The target is an ASCH domain-containing protein from a Verrucomicrobiota bacterium: MRTFLRRSKDATLAFTARVASNRWLKGIGEMTELSIDTKRRRVRVRLELLGEAEPIEVDITKYSLKNKESAARLTIEEATASREWLAVALREFVVGRTIDLPAKAGTLLKLLT

The starting binder is a nanobody: QVQLQESGGGLVQAGGSLRLSCAASGSISGIIGTGWYRQAPGKQRELLASIFGDGNTNYADSVKDRFTISRDNAKNTVYLQINSLKPEDTAVYYCNSLKLGRDFGFDDYWGQGTQVTVSS

In silico complex, binder last:
Amino acid sequence: MRTFLRRSKDATLAFTARVASNRWLKGIGEMTELSIDTKRRRVRVRLELLGEAEPIEVDITKYSLKNKESAARLTIEEATASREWLAVALREFVVGRTIDLPAKAGTLLKLLT
Amino acid sequence: QVQLQESGGGLVQAGGSLRLSCAASGSISGIIGTGWYRQAPGKQRELLASIFGDGNTNYADSVKDRFTISRDNAKNTVYLQINSLKPEDTAVYYCNSLKLGRDFGFDDYWGQGTQVTVSS
């Protein structure tokens, strides 16, 4: 696969995810960075929360994605965080768990995966 | 509510070109991407091209050498330039816009379509 086409799709997927996340974060903080590397299956996130002096960074260092006909199943396999409490929470409640992505995330988003 | 209006279809001879327009109106804030689809009689609707708010474009392999998607933000209009047309391009062409919903969901909005007919 051509590297520049994959990086363009990854950038658009990240853009979409960040915009959606920031709508949810309204009044709480802002996601100032989201990057996705679908070749290496890594995601990096930077959050700036109201009242916090330091940003929060989360690195999903390994994920897997298994496609079904109309849906996808995401498993976060390895993750780290810049705050110890969050790293513990991710390890206890998120890592190793399978999450069903919405069956219909819009027809345009299927082009990006 | 978002309303999408396609235009620019018609009858054209093989080898010709058309520019399709998808004009968006209504509550267009929060549209993150627009795509062009086509559906020939008896066939499934297929995605041809898309353009997202970050400016990135994507094309189906079958059309990437002949079709170009672009956006005019001042007019809230997305264009599909379709060149070197072949009889097999005959179809109804639809635009679709993806808008952020009130939560984490997404809403699809569709136009009514514009007919493209390519004669030999």

The site joins two largely helical stretches of the target, Arg7 to Trp24 and Pro102 to Thr113. It mixes nonpolar side chains (Ala20, Trp24, Leu108, Leu111, Leu112) with threonines and basic residues (Arg7, Lys9, Arg23, Lys104). All structures and outcomes here are computed, with no experiment behind them. Each trial edits the template, the best design so far. The first template, the starting nanobody, has no reliably predicted pose.

Should Arg102Trp be made in the binder's CDR3 loop, as in trial 1, recognition is predicted to deteriorate. Neither version settles on the target, so contacts cannot explain the difference.

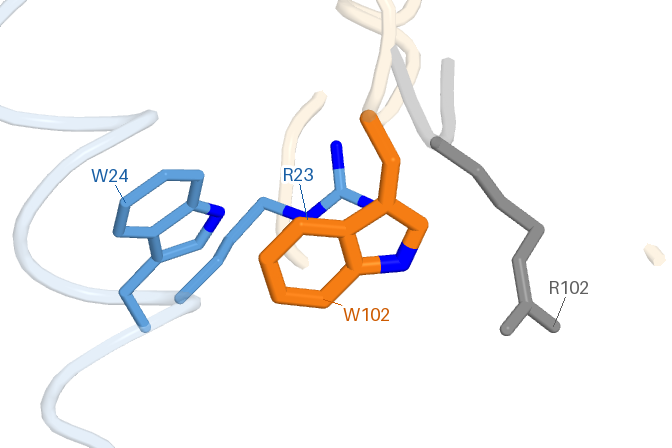
Arg102Trp near target Arg23 and Trp24, with the old binder laid onto the new pose, the old side chain gray, the new orange and target residues blue. The close-ups each come from a single predicted structure, whose polar contacts are dashed; the description keeps to bonds found in a majority of the models.

Trial 2, Phe104Pro in CDR3, gives a binder predicted to be tighter than the template. A definite pose emerges, with the proline against target Trp24. Proline stacks well on aromatic rings and restricts the backbone, and either property may help. The edit is carried forward.

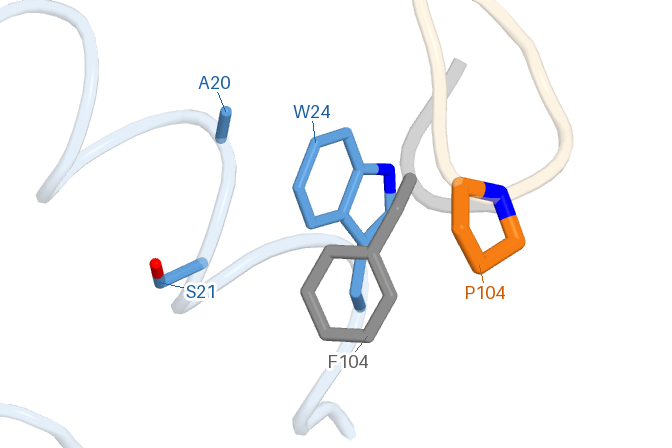
Phe104Pro beside target Ala20, Ser21 and Trp24.

Trial 3 enters Pro104Phe and Asp108Gln in CDR3; relative to the template, predicted binding deteriorates sharply. The edits remove both the proline on target Trp24 and a salt bridge to target Lys104, and the pose becomes uncertain. Their shares cannot be separated here.

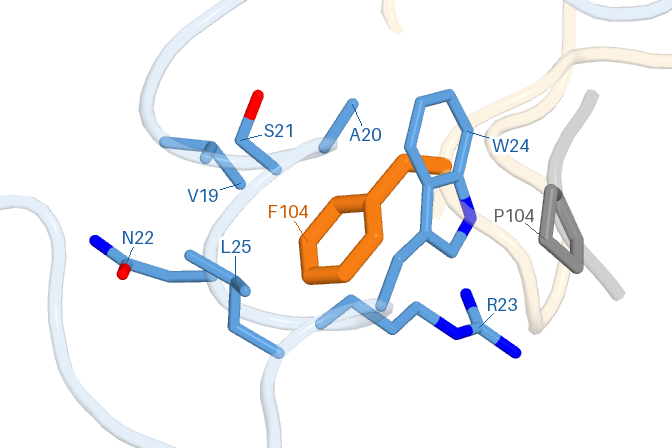
Pro104Phe laid onto the earlier pose, with target Val19 through Leu25.

If Asn58Asp in CDR2 accompanies Gly105Ser in CDR3, as in trial 4, recognition is expected to decline. In the template, Asn58 hydrogen-bonds to target Lys9, while Gly105 grazes target Trp24, Pro102 and Ala103. Although aspartate might seem a good partner for lysine, the variant finds no dependable pose.

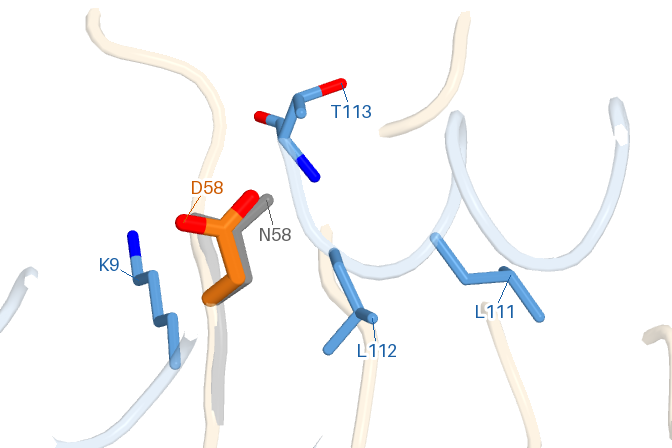
Asn58Asp laid onto the earlier pose, with target Lys9 and Leu111 through Thr113.

Trial 5, Phe106Met in CDR3, is modelled as looser than the template. The phenylalanine lies among target Trp24, Lys104, Ala105 and Leu108, its backbone hydrogen-bonded to that of target Ala103. Flexible methionine leaves the placement unresolved, suggesting that this pocket prefers a flat, rigid ring.

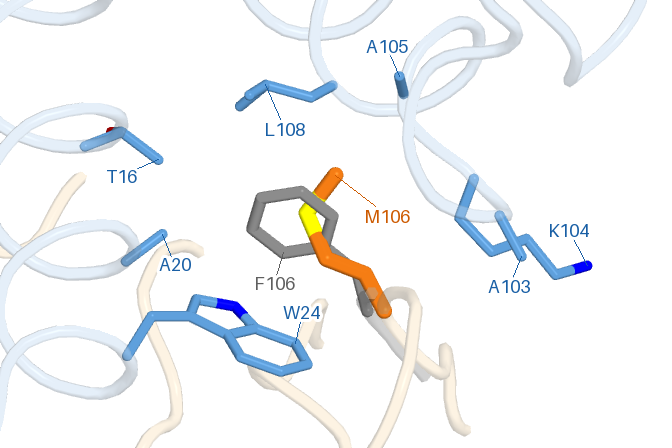
Phe106Met among target Trp24, Lys104, Ala105 and Leu108.

For Leu100Tyr in CDR3, trial 6, predicted binding falls far below the template's. Leucine rests on target Ala20, whereas tyrosine yields no trustworthy pose. The longer, hydroxyl-tipped ring may not fit against the helix.

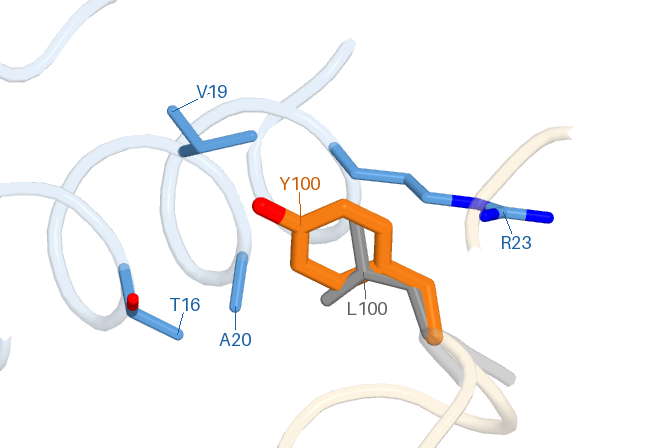
Leu100Tyr laid onto the earlier pose, with target Thr16, Val19, Ala20 and Arg23.

Should Gly105Pro be made, as in trial 7, computed recognition deteriorates greatly. Glycine only brushes target Trp24, Pro102 and Ala103, yet with proline the pose is lost. The loop probably needs backbone angles that proline cannot adopt.

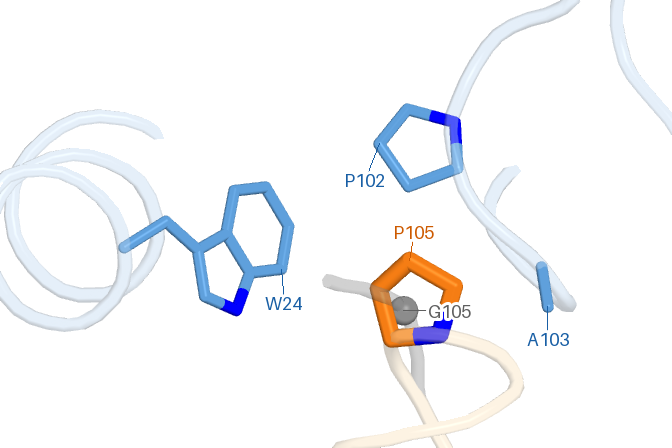
Gly105Pro laid onto the earlier pose, with target Trp24, Pro102 and Ala103.

Trial 8, Gly101Phe with Pro104Tyr in CDR3, gives a binder predicted to be far looser. The template's Gly101 backbone hydrogen-bonds to target Arg23, and its Pro104 meets target Trp24. No clear pose survives, and either new ring could be distorting the loop.

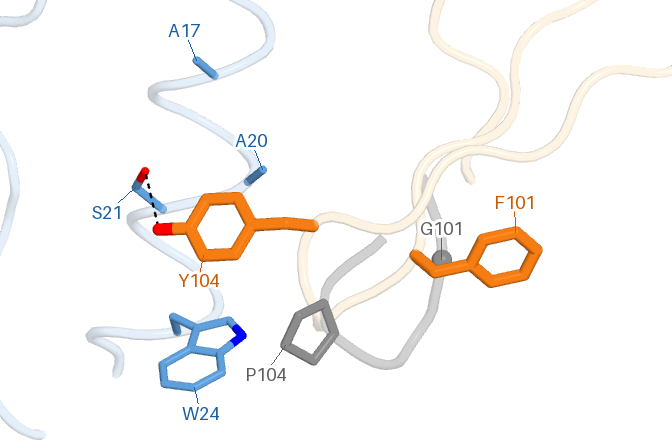
Pro104Tyr and Gly101Phe near target Ala17, Ala20, Ser21 and Trp24.

Trial 9 enters Asn56Tyr in CDR2; relative to the template, predicted binding improves greatly. Asparagine hydrogen-bonds to target Ser8 and Thr12. Tyrosine instead lies against target Arg7, Ser8, Lys9, Thr12 and Leu112, and hydrogen-bonds to that leucine's backbone. Its reach across both stretches of the site plausibly explains the gain. Binder Phe52, Pro104 and Phe106 also pick up target Leu108, Pro102 and Thr16, respectively. The edit joins the template.

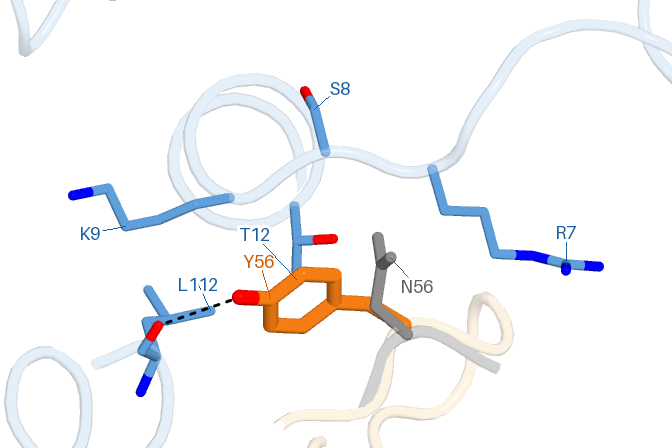
Asn56Tyr among target Arg7, Ser8, Lys9, Thr12 and Leu112.

If Tyr56Asn and Asp108Gln are made, as in trial 10, recognition is expected to worsen severely. The tyrosine's contacts and the salt bridge to target Lys104 go, along with any reliable pose. Only Asp108Gln separates this variant from the trial 2 design, which has a pose, so the salt bridge probably matters too.

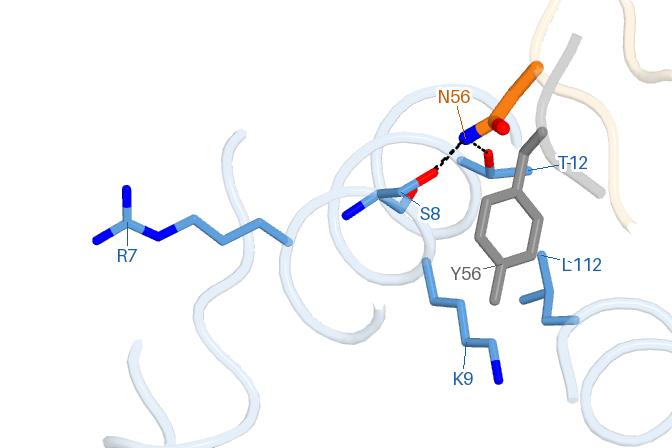
Tyr56Asn among target Arg7, Ser8, Lys9, Thr12 and Leu112.

Trial 11, Gly55Gln in CDR2, is modelled as far looser than the template. Glycine skims target Arg7, while glutamine keeps no lasting contact and the binder sits differently. This turn may depend on glycine's flexibility.

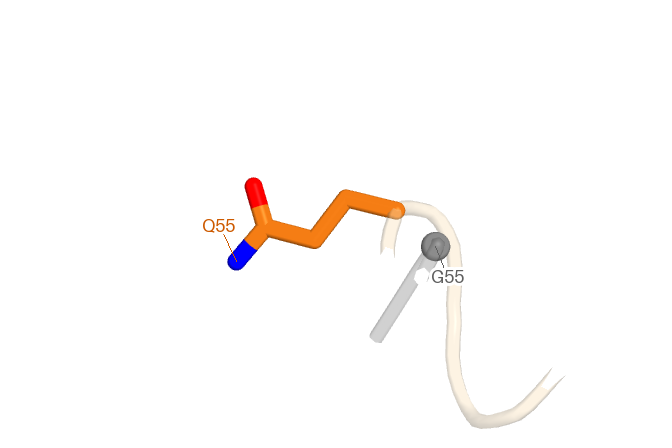
Gly55Gln with the old binder laid onto the new pose and no target residue close enough to draw.

For trial 12, Gly33Ala in CDR1 with Asp103Ala in CDR3, predicted binding improves. Neither old residue holds a steady contact. Now binder Ala33 lightly touches target Leu111, and binder Ala103 and Gly101 make backbone hydrogen bonds to target Trp24. Binder Phe106 trades target Thr16 for Trp24, while binder Ile32 takes up that threonine. Neither edit can be credited alone, and both are kept.

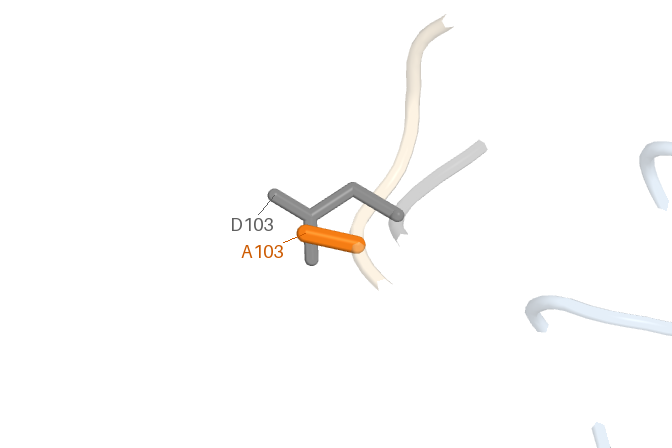
Asp103Ala, with no target residue close enough to draw.

Should Phe52Gly and Asn58Pro be made in CDR2, as in trial 13, predicted recognition deteriorates sharply. The template's Phe52 covers target Thr12, Leu108, Leu111 and Leu112, and its Asn58 now hydrogen-bonds to the backbone of target Thr113. The variant has no settled pose, perhaps through an emptied hydrophobic patch, a strained backbone or both.

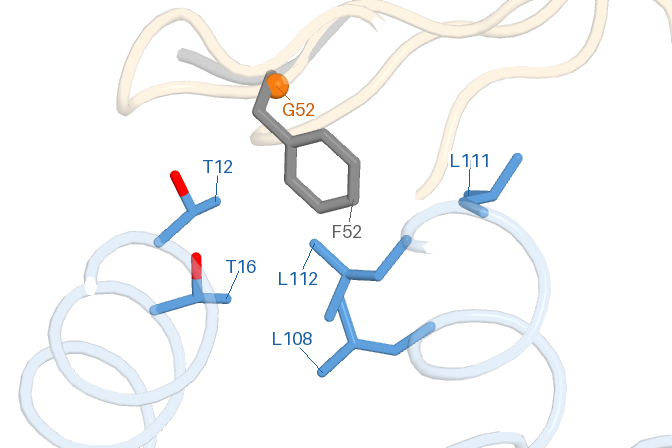
Phe52Gly laid onto the earlier pose, with target Thr12, Leu108, Leu111 and Leu112.

Trial 14, Phe52Ile, gives a binder expected to be looser than the template. Isoleucine retains target Thr12, Leu111 and Leu112 but misses Leu108, and binder Asp54 loses its packing on target Arg7 and Thr12 and its hydrogen bond to the latter. Hydrophobicity without the ring's reach seems insufficient.

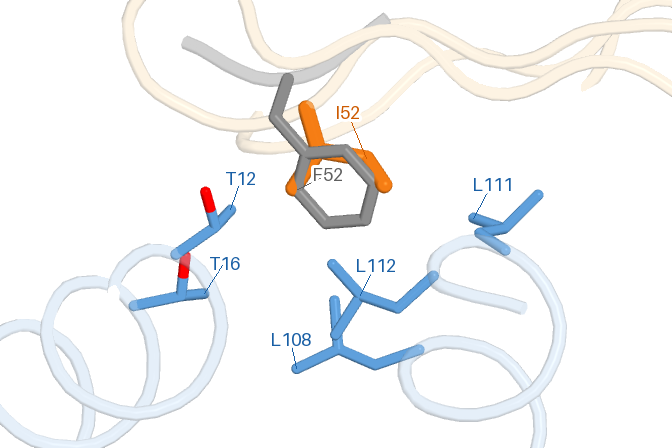
Phe52Ile among target Thr12, Leu108, Leu111 and Leu112.

Trial 15 enters Gly105Trp; relative to the template, modelled binding deteriorates. Tryptophan makes only the same glancing contacts as glycine. Binder Ala103 exchanges its hydrogen bond to target Trp24 for packing, and binder Leu98 and Phe106 lose target Leu111 and Ala20, respectively. The bulk appears to unsettle its neighbours.

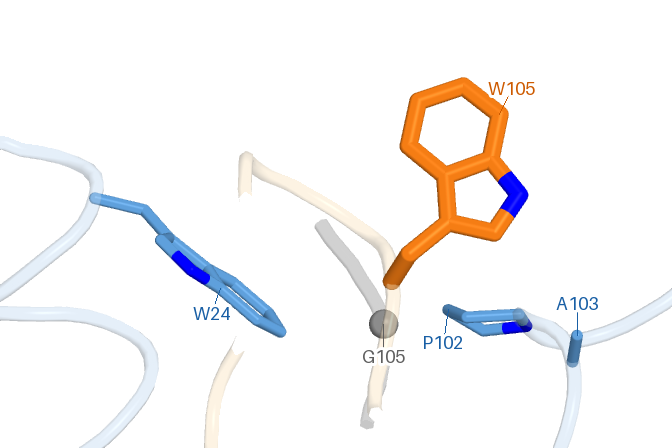
Gly105Trp beside target Trp24, Pro102 and Ala103.

If Tyr56Lys is made, as in trial 16, recognition is predicted to fall steeply. The ring linking target Ser8, Lys9 and Thr12 to Leu112 is gone, and the pose becomes doubtful. A positive charge near target Arg7 and Lys9 may add to the cost.

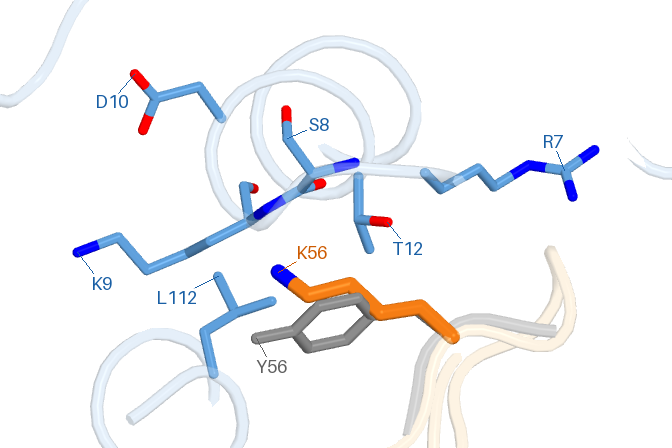
Tyr56Lys laid onto the earlier pose, with target Arg7, Lys9, Thr12 and Leu112.

Trial 17, Phe52His with Pro104Ile, is computed to be far looser than the template. A polar ring replaces the one on the target's leucines, a branched chain replaces the proline on target Trp24, and no convincing pose remains. Either could be responsible.

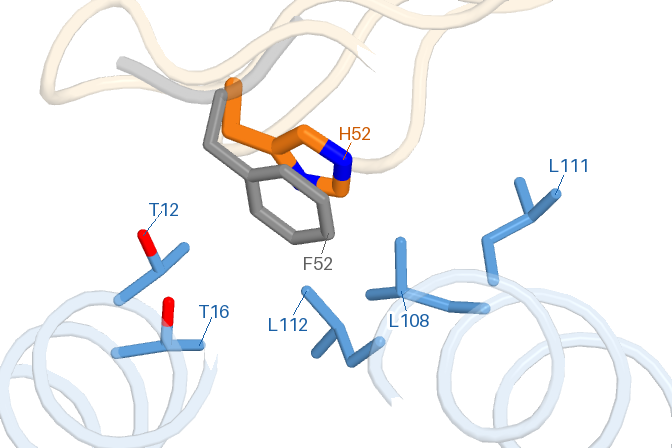
Phe52His among target Thr12, Leu108, Leu111 and Leu112.

For trial 18, Asp54Lys with Tyr56Arg in CDR2, predicted binding deteriorates greatly. The template's Asp54 forms a salt bridge with target Arg7, hydrogen-bonds to target Thr12 and leans on target Phe15. Losing it and the tyrosine leaves no dependable pose, plausibly in part because two positive charges now face a basic patch.

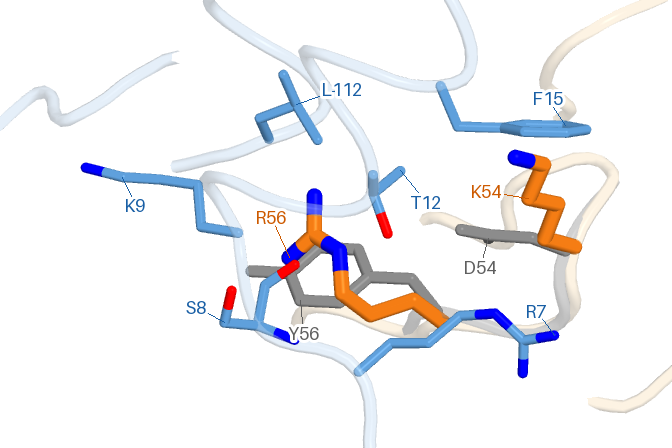
Tyr56Arg and Asp54Lys laid onto the earlier pose, with target Arg7, Lys9, Thr12, Phe15 and Leu112.

The best design is that of trial 12, which carries Gly33Ala, Asn56Tyr, Asp103Ala and Phe104Pro. Its interface is modelled with confidence, and it is predicted to bind far better than the start.

Its sequence is: QVQLQESGGGLVQAGGSLRLSCAASGSISGIIATGWYRQAPGKQRELLASIFGDGYTNYADSVKDRFTISRDNAKNTVYLQINSLKPEDTAVYYCNSLKLGRAPGFDDYWGQGTQVTVSS

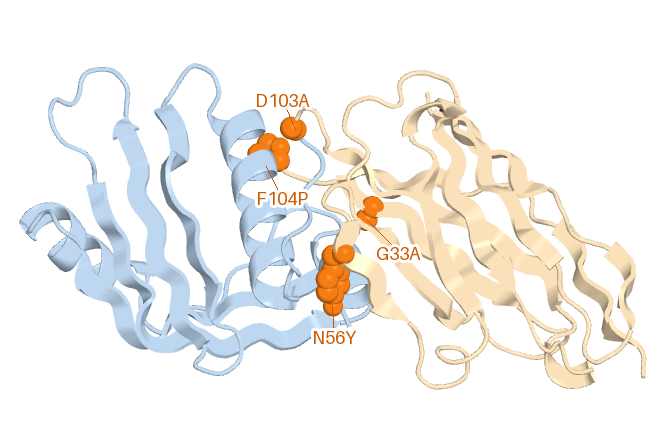
The final complex, with the target pale blue, the binder pale orange and side chains that differ from the start as orange spheres.

The predictions favor a binder that grips this site mainly through CDR2 and CDR3. In CDR2, they favor phenylalanine at 52 on the target's leucine cluster, tyrosine at 56 spanning both stretches, and aspartate at 54 facing target Arg7. In CDR3, they favor proline at 104 and phenylalanine at 106 around target Trp24, leucine at 100 on target Ala20, and aspartate at 108 opposite target Lys104. Alanines at 33 and 103 are supported only as a pair. They disfavor replacing the glycines at 55 and 105, putting a larger ring at 100, giving up the aromatic rings at 52, 56 or 106, and bringing positive charge toward target Arg7 and Lys9.